The binder covered a patch of strands and loops on a periplasmic protein from Legionella, where two tryptophans and other nonpolar side chains lay near a loop rich in lysine and glutamate. All structures and changes in binding described here came from computation, not from experiment.

Target sequence: MNKWFVMMCALGLSTPTYAFSCYLTVVKSSCWKNYNVTVILQDPTNKDKEVTSVLIPANRMWAREKFECQPGQKLKFKAKFNPVFWEGDEGKVYMGKKYWELPKEVKKKELAWNISLCYPQQFAEVPLPPEAGGNCTCNMKEVPPIPPQ

Starting minibinder, 63 residues long: QNYPGLSPEEQAIVARLEEMLMYYFELRGWQDEDLDYEEIDRIIDMLMDMIDAYEELAEQNQQ

Predicted complex (target, then binder):
């Protein structure tokens, strides 16, 4: 078999990469309405390098960021909020309660995943806002579906 | 999704199957431990098999 012919065929088959997308969707509990919340997605297999982040501004209850992802990808989350409750707490981060793993395979015709999180329920040791006076809930039903791919 | 080789009734069935398929695809990425992901995957596989059968029928009817 001609090695150069095989290389020419391989170059001719360098088609566009299959684009698979994830959406990181974060819903803020009702008690955090007046706070800016940032959720940071990290790659625990690459020194916790930041993959993407989602900022939910004060008076918004959810936010979403698109990112490129892989089957079986492991995910680690941390969060922070401002304004902080006490002086000296600026820069505090709160770790997600567990590591997450994306599905091991992409199904035929599947083009995207929606990773949905509730802040602070899925994060450890997040303090309750001092003005909280009621039940703190995430309303996941108000979040629109991910866009068509 | 138009399938010219299918009757209007068959096209409506396929459209409904495709809507159900998209719904179950979105659930696969959720990080919700109350969901049964093995069952979701089985439903997806069944929906895809049904859609494939209608696509094959549509192709046959156009030959």
């Amino acid at each position: 078999m001609n090695k150069w012919f095989v290389m020419m065929c391989a170059l001719g088959l360098s088609t566009p990469t299959y684009a698979f997308s994830c959406y990181l969707t974060v819903v803020k509990s009702s008690c955090w309405k007046n706070y800016n919340v940032t959720v940071i997605l990290q790659d625990p297999t690459n020194k916790d390098k930041e993959v993407t982040s989602v900022l939910i501004p004060a008076n918004r209850m959810w936010a979403r960021e698109k990112f490129e992802c892989q089957p079986g990808q492991k995910l680690k989350f941390k969060a922070k909020f401002n304004p902080v409750f006490w002086e000296g707490d600026e820069g505090k981060v709160y770790m997600g309660k567990k590591y997450w793993e994306l599905p091991k395979e992409v199904k035929k015709k599947e083009l995207a995943w929606n990773i949905s999180l509730c802040y602070p329920q899925q994060f450890a040791e997040v303090p309750l806002p001092p003005e909280a006076g009621g039940n703190c809930t995430c309303n996941m039903k108000e979040v629109p579906p991910i866009p068509p791919q | 999704q138009n399938y010219p080789g299918l009757s209007p009734e068959e096209q409506a069935i396929v459209a409904r199957l495709e809507e159900m398929l998209m719904y179950y695809f979105e659930l696969r990425g959720w990080q919700d431990e109350d969901l049964d992901y093995e069952e979701i995957d089985r439903i997806i596989d069944m929906l895809m098999d049904m859609i494939d059968a209608y696509e094959e029928l549509a192709e046959q009817n156009q030959q």

In the starting model, the binder's first helix set Phe25 and Arg28 against the charged loop, while its Glu26 and Trp30 hydrogen-bonded to target Asn114. From the second helix, Asp45, Asp52 and Glu55 formed salt bridges with target Lys107, Lys108 and Lys109, respectively. Each variant was made from, and compared with, the best design so far, called the parent sequence.

R28A, in the first helix, was predicted to weaken binding greatly. The arginine had rested against target Pro103 and Lys107, hydrogen-bonded to the backbone of Glu105 and paired with Glu110. Alanine has neither the reach nor the charge for this, which probably explains why the binder could no longer be placed reliably.

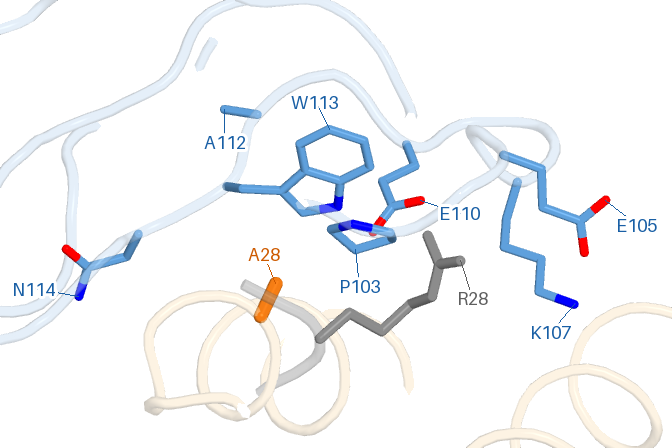
R28A overlaid on the parent pose, with the old side chain gray, the new one orange and target residues, including Pro103, Glu105 and Glu110, blue. In every panel, a dashed line is a polar contact in that particular model; the discussion ignores those that don't recur across predictions.

E18W, earlier in the same helix, ranked far worse. Binder Glu18 had made no steady contact with the target, and the variant had no dependable pose, so the contacts did not explain the loss.

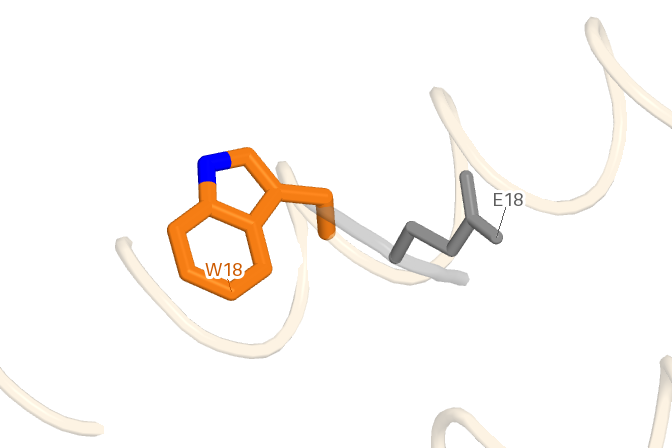
E18W overlaid on the parent pose, with no target residue near enough to draw.

With D41Q in the second helix, the modelled interface deteriorated sharply and the binder's position became uncertain. Asp41 had lain against target Lys107, so a neutral glutamine may have removed a useful attraction to that lysine.

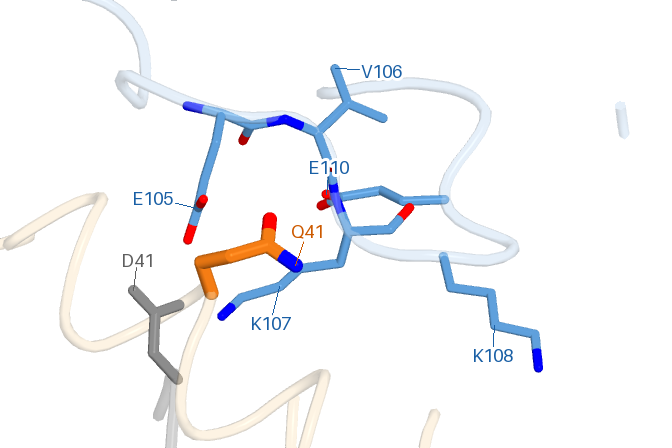
D41Q on the parent pose, near target Glu105, Lys107 and Lys108.

The predicted effect of I51V, also in the second helix, was strongly negative. Ile51 had only grazed target Lys109. So faint a contact hardly explained why removing one carbon left no credible bound arrangement.

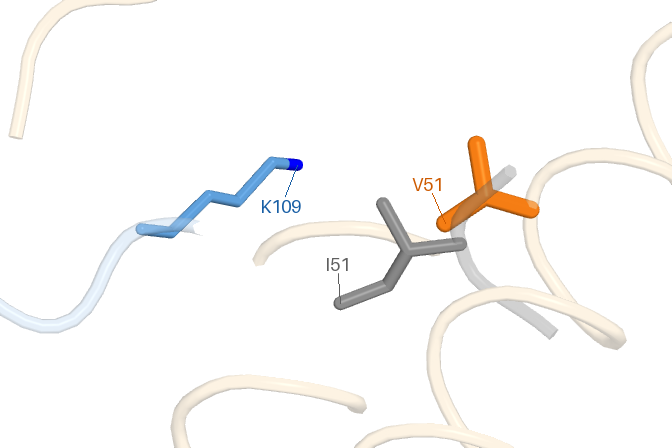
I51V on the parent pose, beside target Lys109.

Combining F25Y with D32S, in the binder's connecting loop, reduced predicted binding. Phe25 had leaned on target Lys107, Lys109 and Glu110, whereas Asp32 had no regular partner. Without a reliable pose, neither the added hydroxyl nor the lost charge could be singled out.

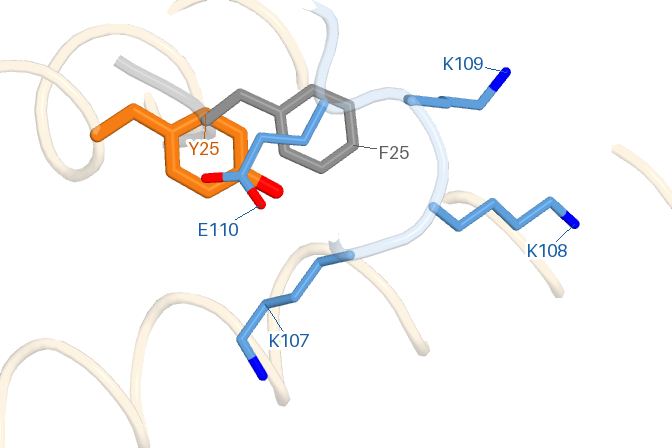
F25Y beside target Lys107, Lys108, Lys109 and Glu110.

A variant carrying E26N, G29K and I51F ranked far worse and could not be positioned with confidence. Binder Glu26 had contacted target Asn114 and Pro145, Gly29 had skimmed Trp113, Asn114 and Ile115, and Ile51 had been near Lys109. A lost hydrogen bond or crowding by the larger side chains could have been responsible.

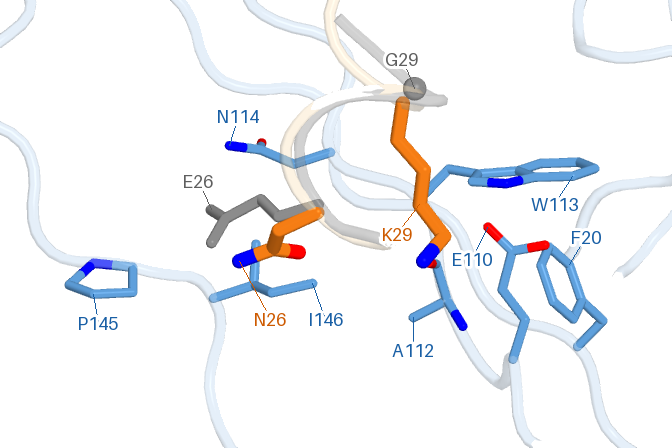
G29K and E26N on the parent pose, near target Trp113, Asn114 and Pro145.

G29H with I51D was predicted to weaken binding severely. Both original residues had touched the target only lightly, and no trustworthy pose emerged. Histidine may have been too bulky beside the target strand, but its effect was not separated from that of the aspartate.

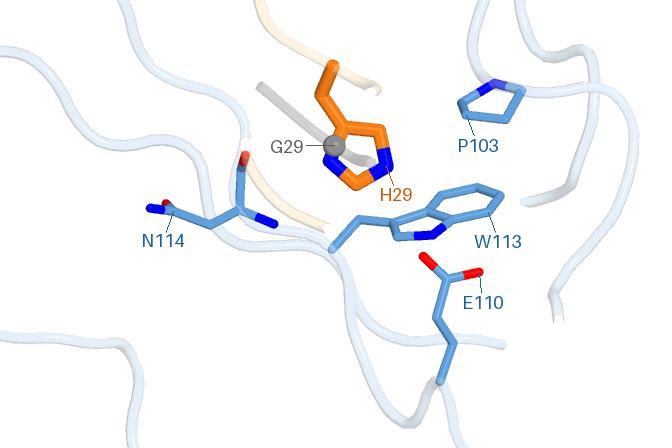
G29H among target Pro103, Glu110, Trp113 and Asn114.

Predicted binding fell steeply with E26I, I44V and D45S, leaving the complex poorly defined. Isoleucine could not supply the side-chain hydrogen bonding of Glu26 near target Asn114, valine shortened a side chain resting on target Lys107, and serine gave up a salt bridge to that lysine. Any of these might have mattered.

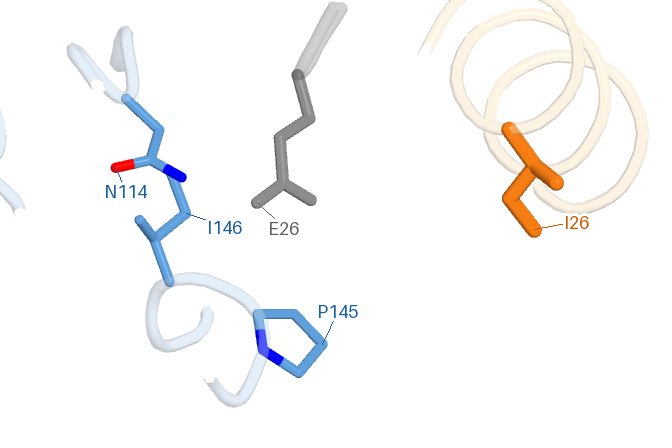
E26I on the parent pose, near target Asn114, Pro145 and Ile146.

The charge reversal R28E had a large negative predicted effect, with no settled pose. It put an acid where arginine had paired with target Glu110, plausibly turning attraction into repulsion. The starting design remained the parent sequence.

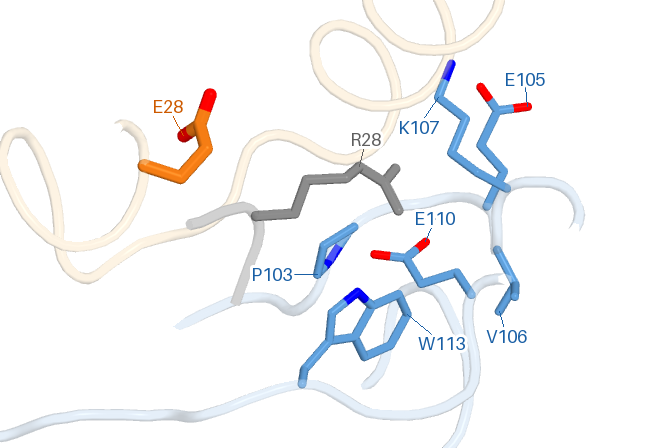
R28E on the parent pose, near target Glu105, Lys107 and Glu110.

With E33D in the connecting loop and M48E in the second helix, the modelled interface improved. Asp33 formed a salt bridge with target Lys98, which Glu33 had merely brushed. Glu48 kept the methionine's contacts with target Lys107 and Lys108, reached Lys109, and hydrogen-bonded to the backbone of Lys108 and Lys109, a role well suited to a carboxylate.

Elsewhere, binder Leu21, Trp30 and Asp49 gained contacts with target Lys109, Met140 and Lys108, respectively, while binder Gln31 lost touch with Ile115. Either substitution could have driven the gain, and both entered the parent sequence.

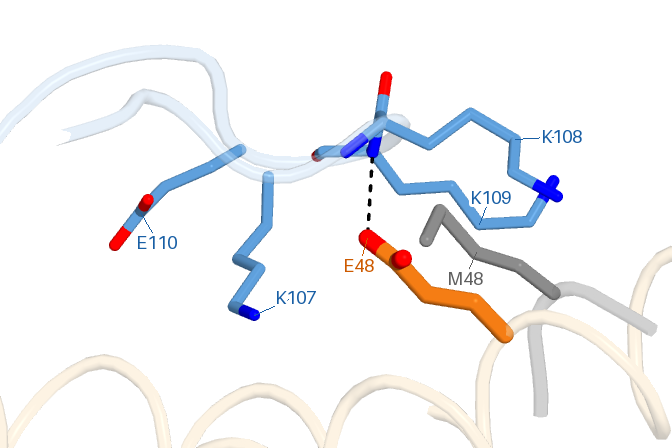
M48E beside target Lys107, Lys108, Lys109 and Glu110.

G29V, near the end of the first helix, was predicted to strengthen binding and was carried forward. Where glycine had scarcely met the target, valine nestled against Pro103, Trp113 and Ile115, and its backbone hydrogen-bonded to Trp100. A compact nonpolar side chain apparently filled space that glycine had left empty.

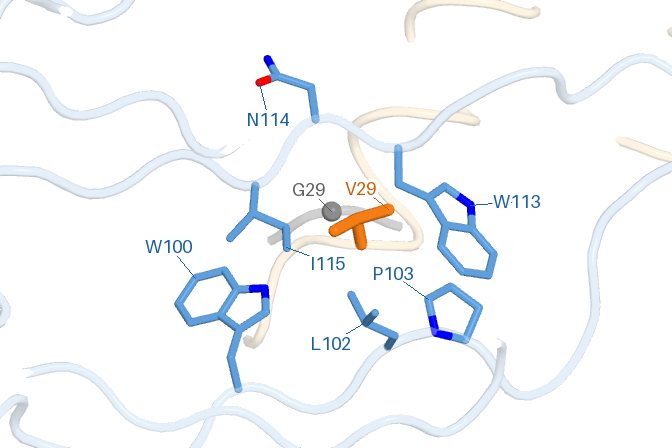
G29V among target Trp100, Pro103, Trp113 and Ile115.

Together, E26L, R28Q and V29S ranked far worse than this new parent sequence and gave no reliable pose. They altered the binder's hydrogen-bond partner for target Asn114, removed the charge facing Glu110 and shrank the nonpolar group beside Pro103 and Trp113. The cost could not be divided among them.

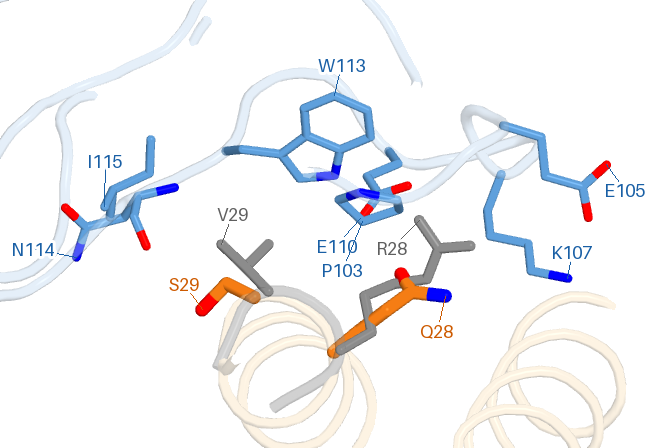
V29S and R28Q on the parent pose, near target Pro103, Glu110 and Trp113.

V29T with E55D left predicted binding essentially unchanged, and neither was kept. Threonine, similar in shape to valine, still met target Pro103 and Trp113, and exchanged the Trp100 and Ile115 contacts for a hydrogen bond to the Asn114 backbone. In the second helix, the shorter Asp55 lost the salt bridge to target Lys109. Both changes may have been mild, or they may have offset each other.

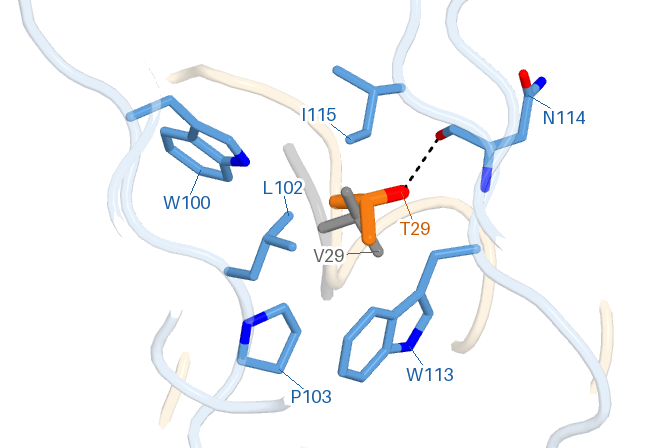
V29T among target Trp100, Pro103, Trp113 and Asn114.

F25Y on its own ranked about level with the parent sequence and was not adopted. Tyrosine preserved the ring's contacts with target Lys107, Lys109 and Glu110 and added hydrogen bonds to the backbone of the latter two, while binder Glu26 lost its packing against Asn114. New hydrogen bonds need not bring a net gain, since polar groups must give up water to form them.

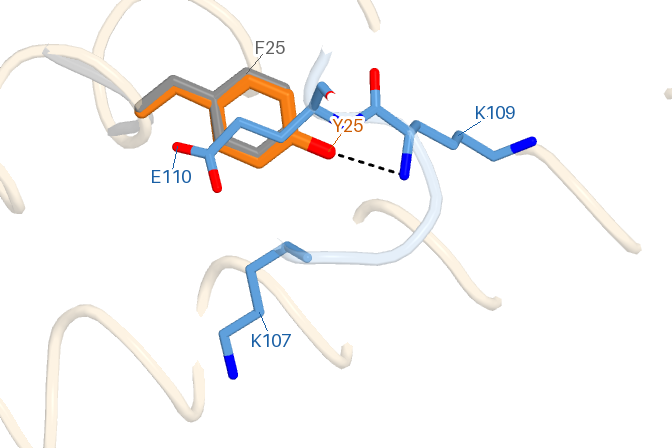
F25Y against target Lys107, Lys109 and Glu110.

The predicted effect of E18W, Q31I and Y37K together was positive, and all three joined the parent sequence. Unlike the glutamate before it, Trp18 lay against target Lys109. In the connecting loop, Ile31 gave up the glutamine's contacts with target Trp100 and Glu101, while position 37 in the second helix had no steady partner before or after.

Nearby, binder Val29 settled against target Trp100, and both Asp32 and the Trp30 backbone engaged target Lys98, although Trp30 lost contact with Ser116 and Met140. No single substitution could be credited. E18W alone had ranked far worse in the starting design, so its effect seemed to depend on the surrounding sequence.

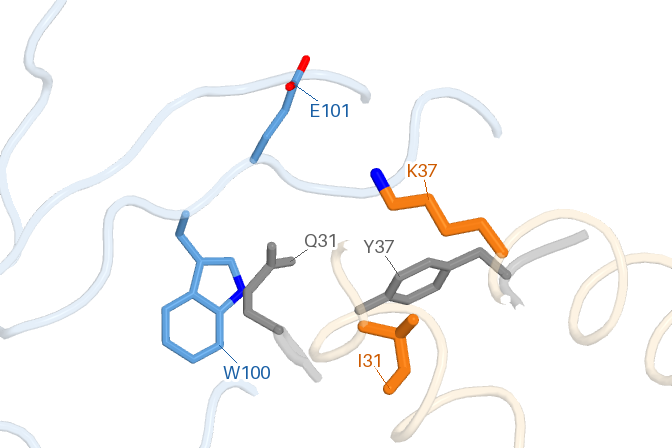
Q31I and Y37K with target Trp100 and Glu101.

When F25Y was paired with R28K, the modelled interface deteriorated. Lys28 retained the links to target Pro103 and Glu105 and the salt bridge to Glu110, but lost the arginine's packing against Lys107 and Glu110. New hydrogen bonds from binder Tyr25 to the Glu110 backbone and from Glu26 to target Ser116 did not compensate. Because F25Y had been neutral in the previous parent sequence, losing arginine's broad, flat tip was the likelier cause.

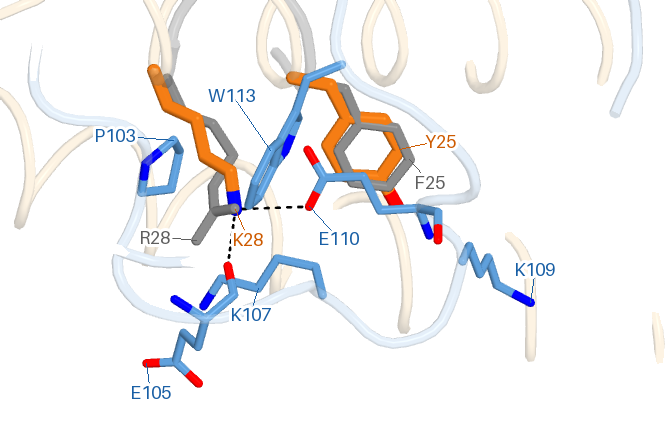
R28K and F25Y near target Pro103, Glu105, Lys107 and Glu110.

F25D, D45S and I51V in combination greatly reduced predicted binding, and the binder's placement became doubtful. The variant replaced a ring with an acid beside target Glu110, removed a salt bridge to Lys107 and trimmed a side chain that by now rested on Lys109. Each was a plausible contributor.

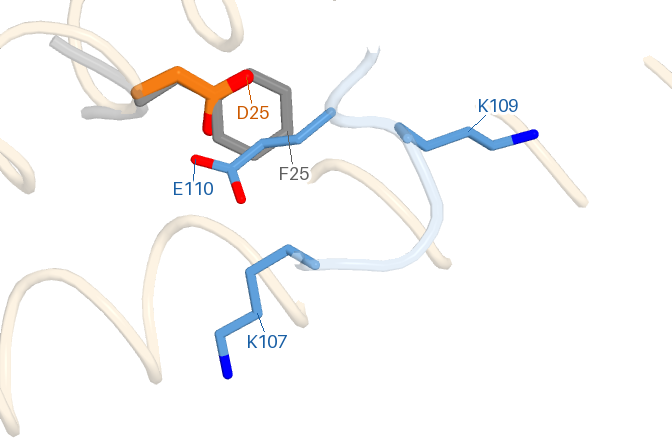
F25D beside target Lys107, Lys109 and Glu110.

F25L with V29A ranked far worse, yielding no dependable pose. Phe25 had covered part of the target's charged loop, and Val29 had fitted against target Trp100, Pro103 and Trp113. Both replacements were nonpolar but smaller, suggesting that size and shape mattered at one or both positions.

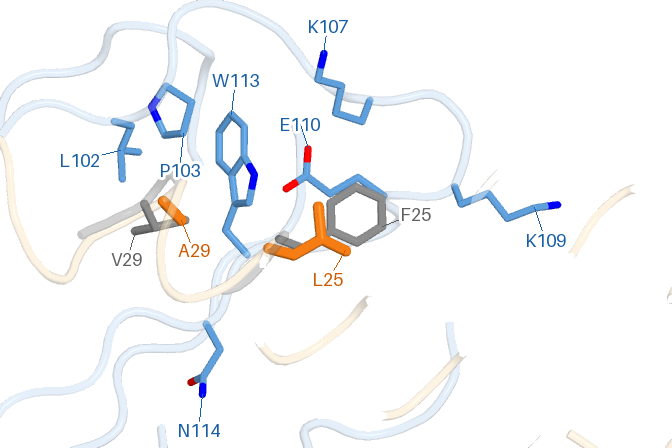
V29A and F25L near target Pro103, Lys107, Glu110 and Trp113.

The best design overall carried E18W, G29V, Q31I, E33D, Y37K and M48E. It ranked far better than the starting design, and its interface was predicted with confidence.

Final sequence: QNYPGLSPEEQAIVARLWEMLMYYFELRVWIDDDLDKEEIDRIIDMLEDMIDAYEELAEQNQQ

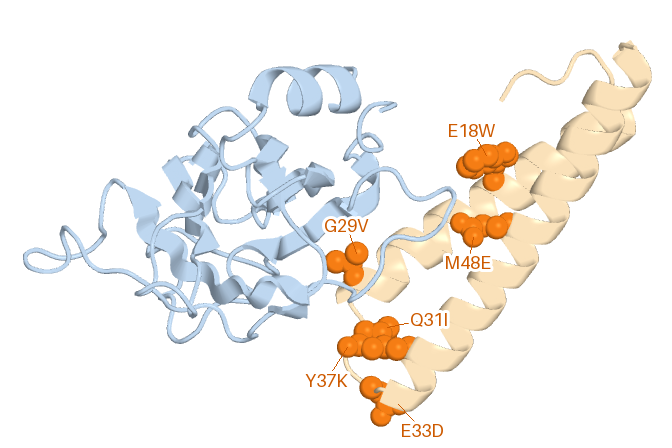
The final complex, with the target pale blue, the binder pale orange and side chains differing from the start as orange spheres.

Against this target, the predictions favored a first helix with an aromatic ring at position 25, arginine at 28 and a compact branched side chain at 29. Phenylalanine or tyrosine could lie along the charged loop, arginine combined packing with a salt bridge to target Glu110, and valine fitted beside target Trp100, Pro103 and Trp113, with threonine a possible alternative. Binder Glu26 supplied a hydrogen bond to target Asn114.

They also favored acidic side chains facing the target's lysines: Asp41, Asp45, Asp49, Asp52 and Glu55 around Lys107 to Lys109, Glu48 reaching that loop's backbone, and an aspartate in the connecting loop near Lys98. Binder Trp18, Leu21, Ile44 and Ile51 provided nonpolar surface against Lys107 or Lys109. The predictions argued most directly against replacing Arg28, and in the starting design against neutralizing Asp41 or shortening Ile51. On the less direct evidence of combined substitutions, they also disfavored losing Glu26, Asp45 or the ring at position 25, and placing either a bulky polar residue or one smaller than valine at position 29.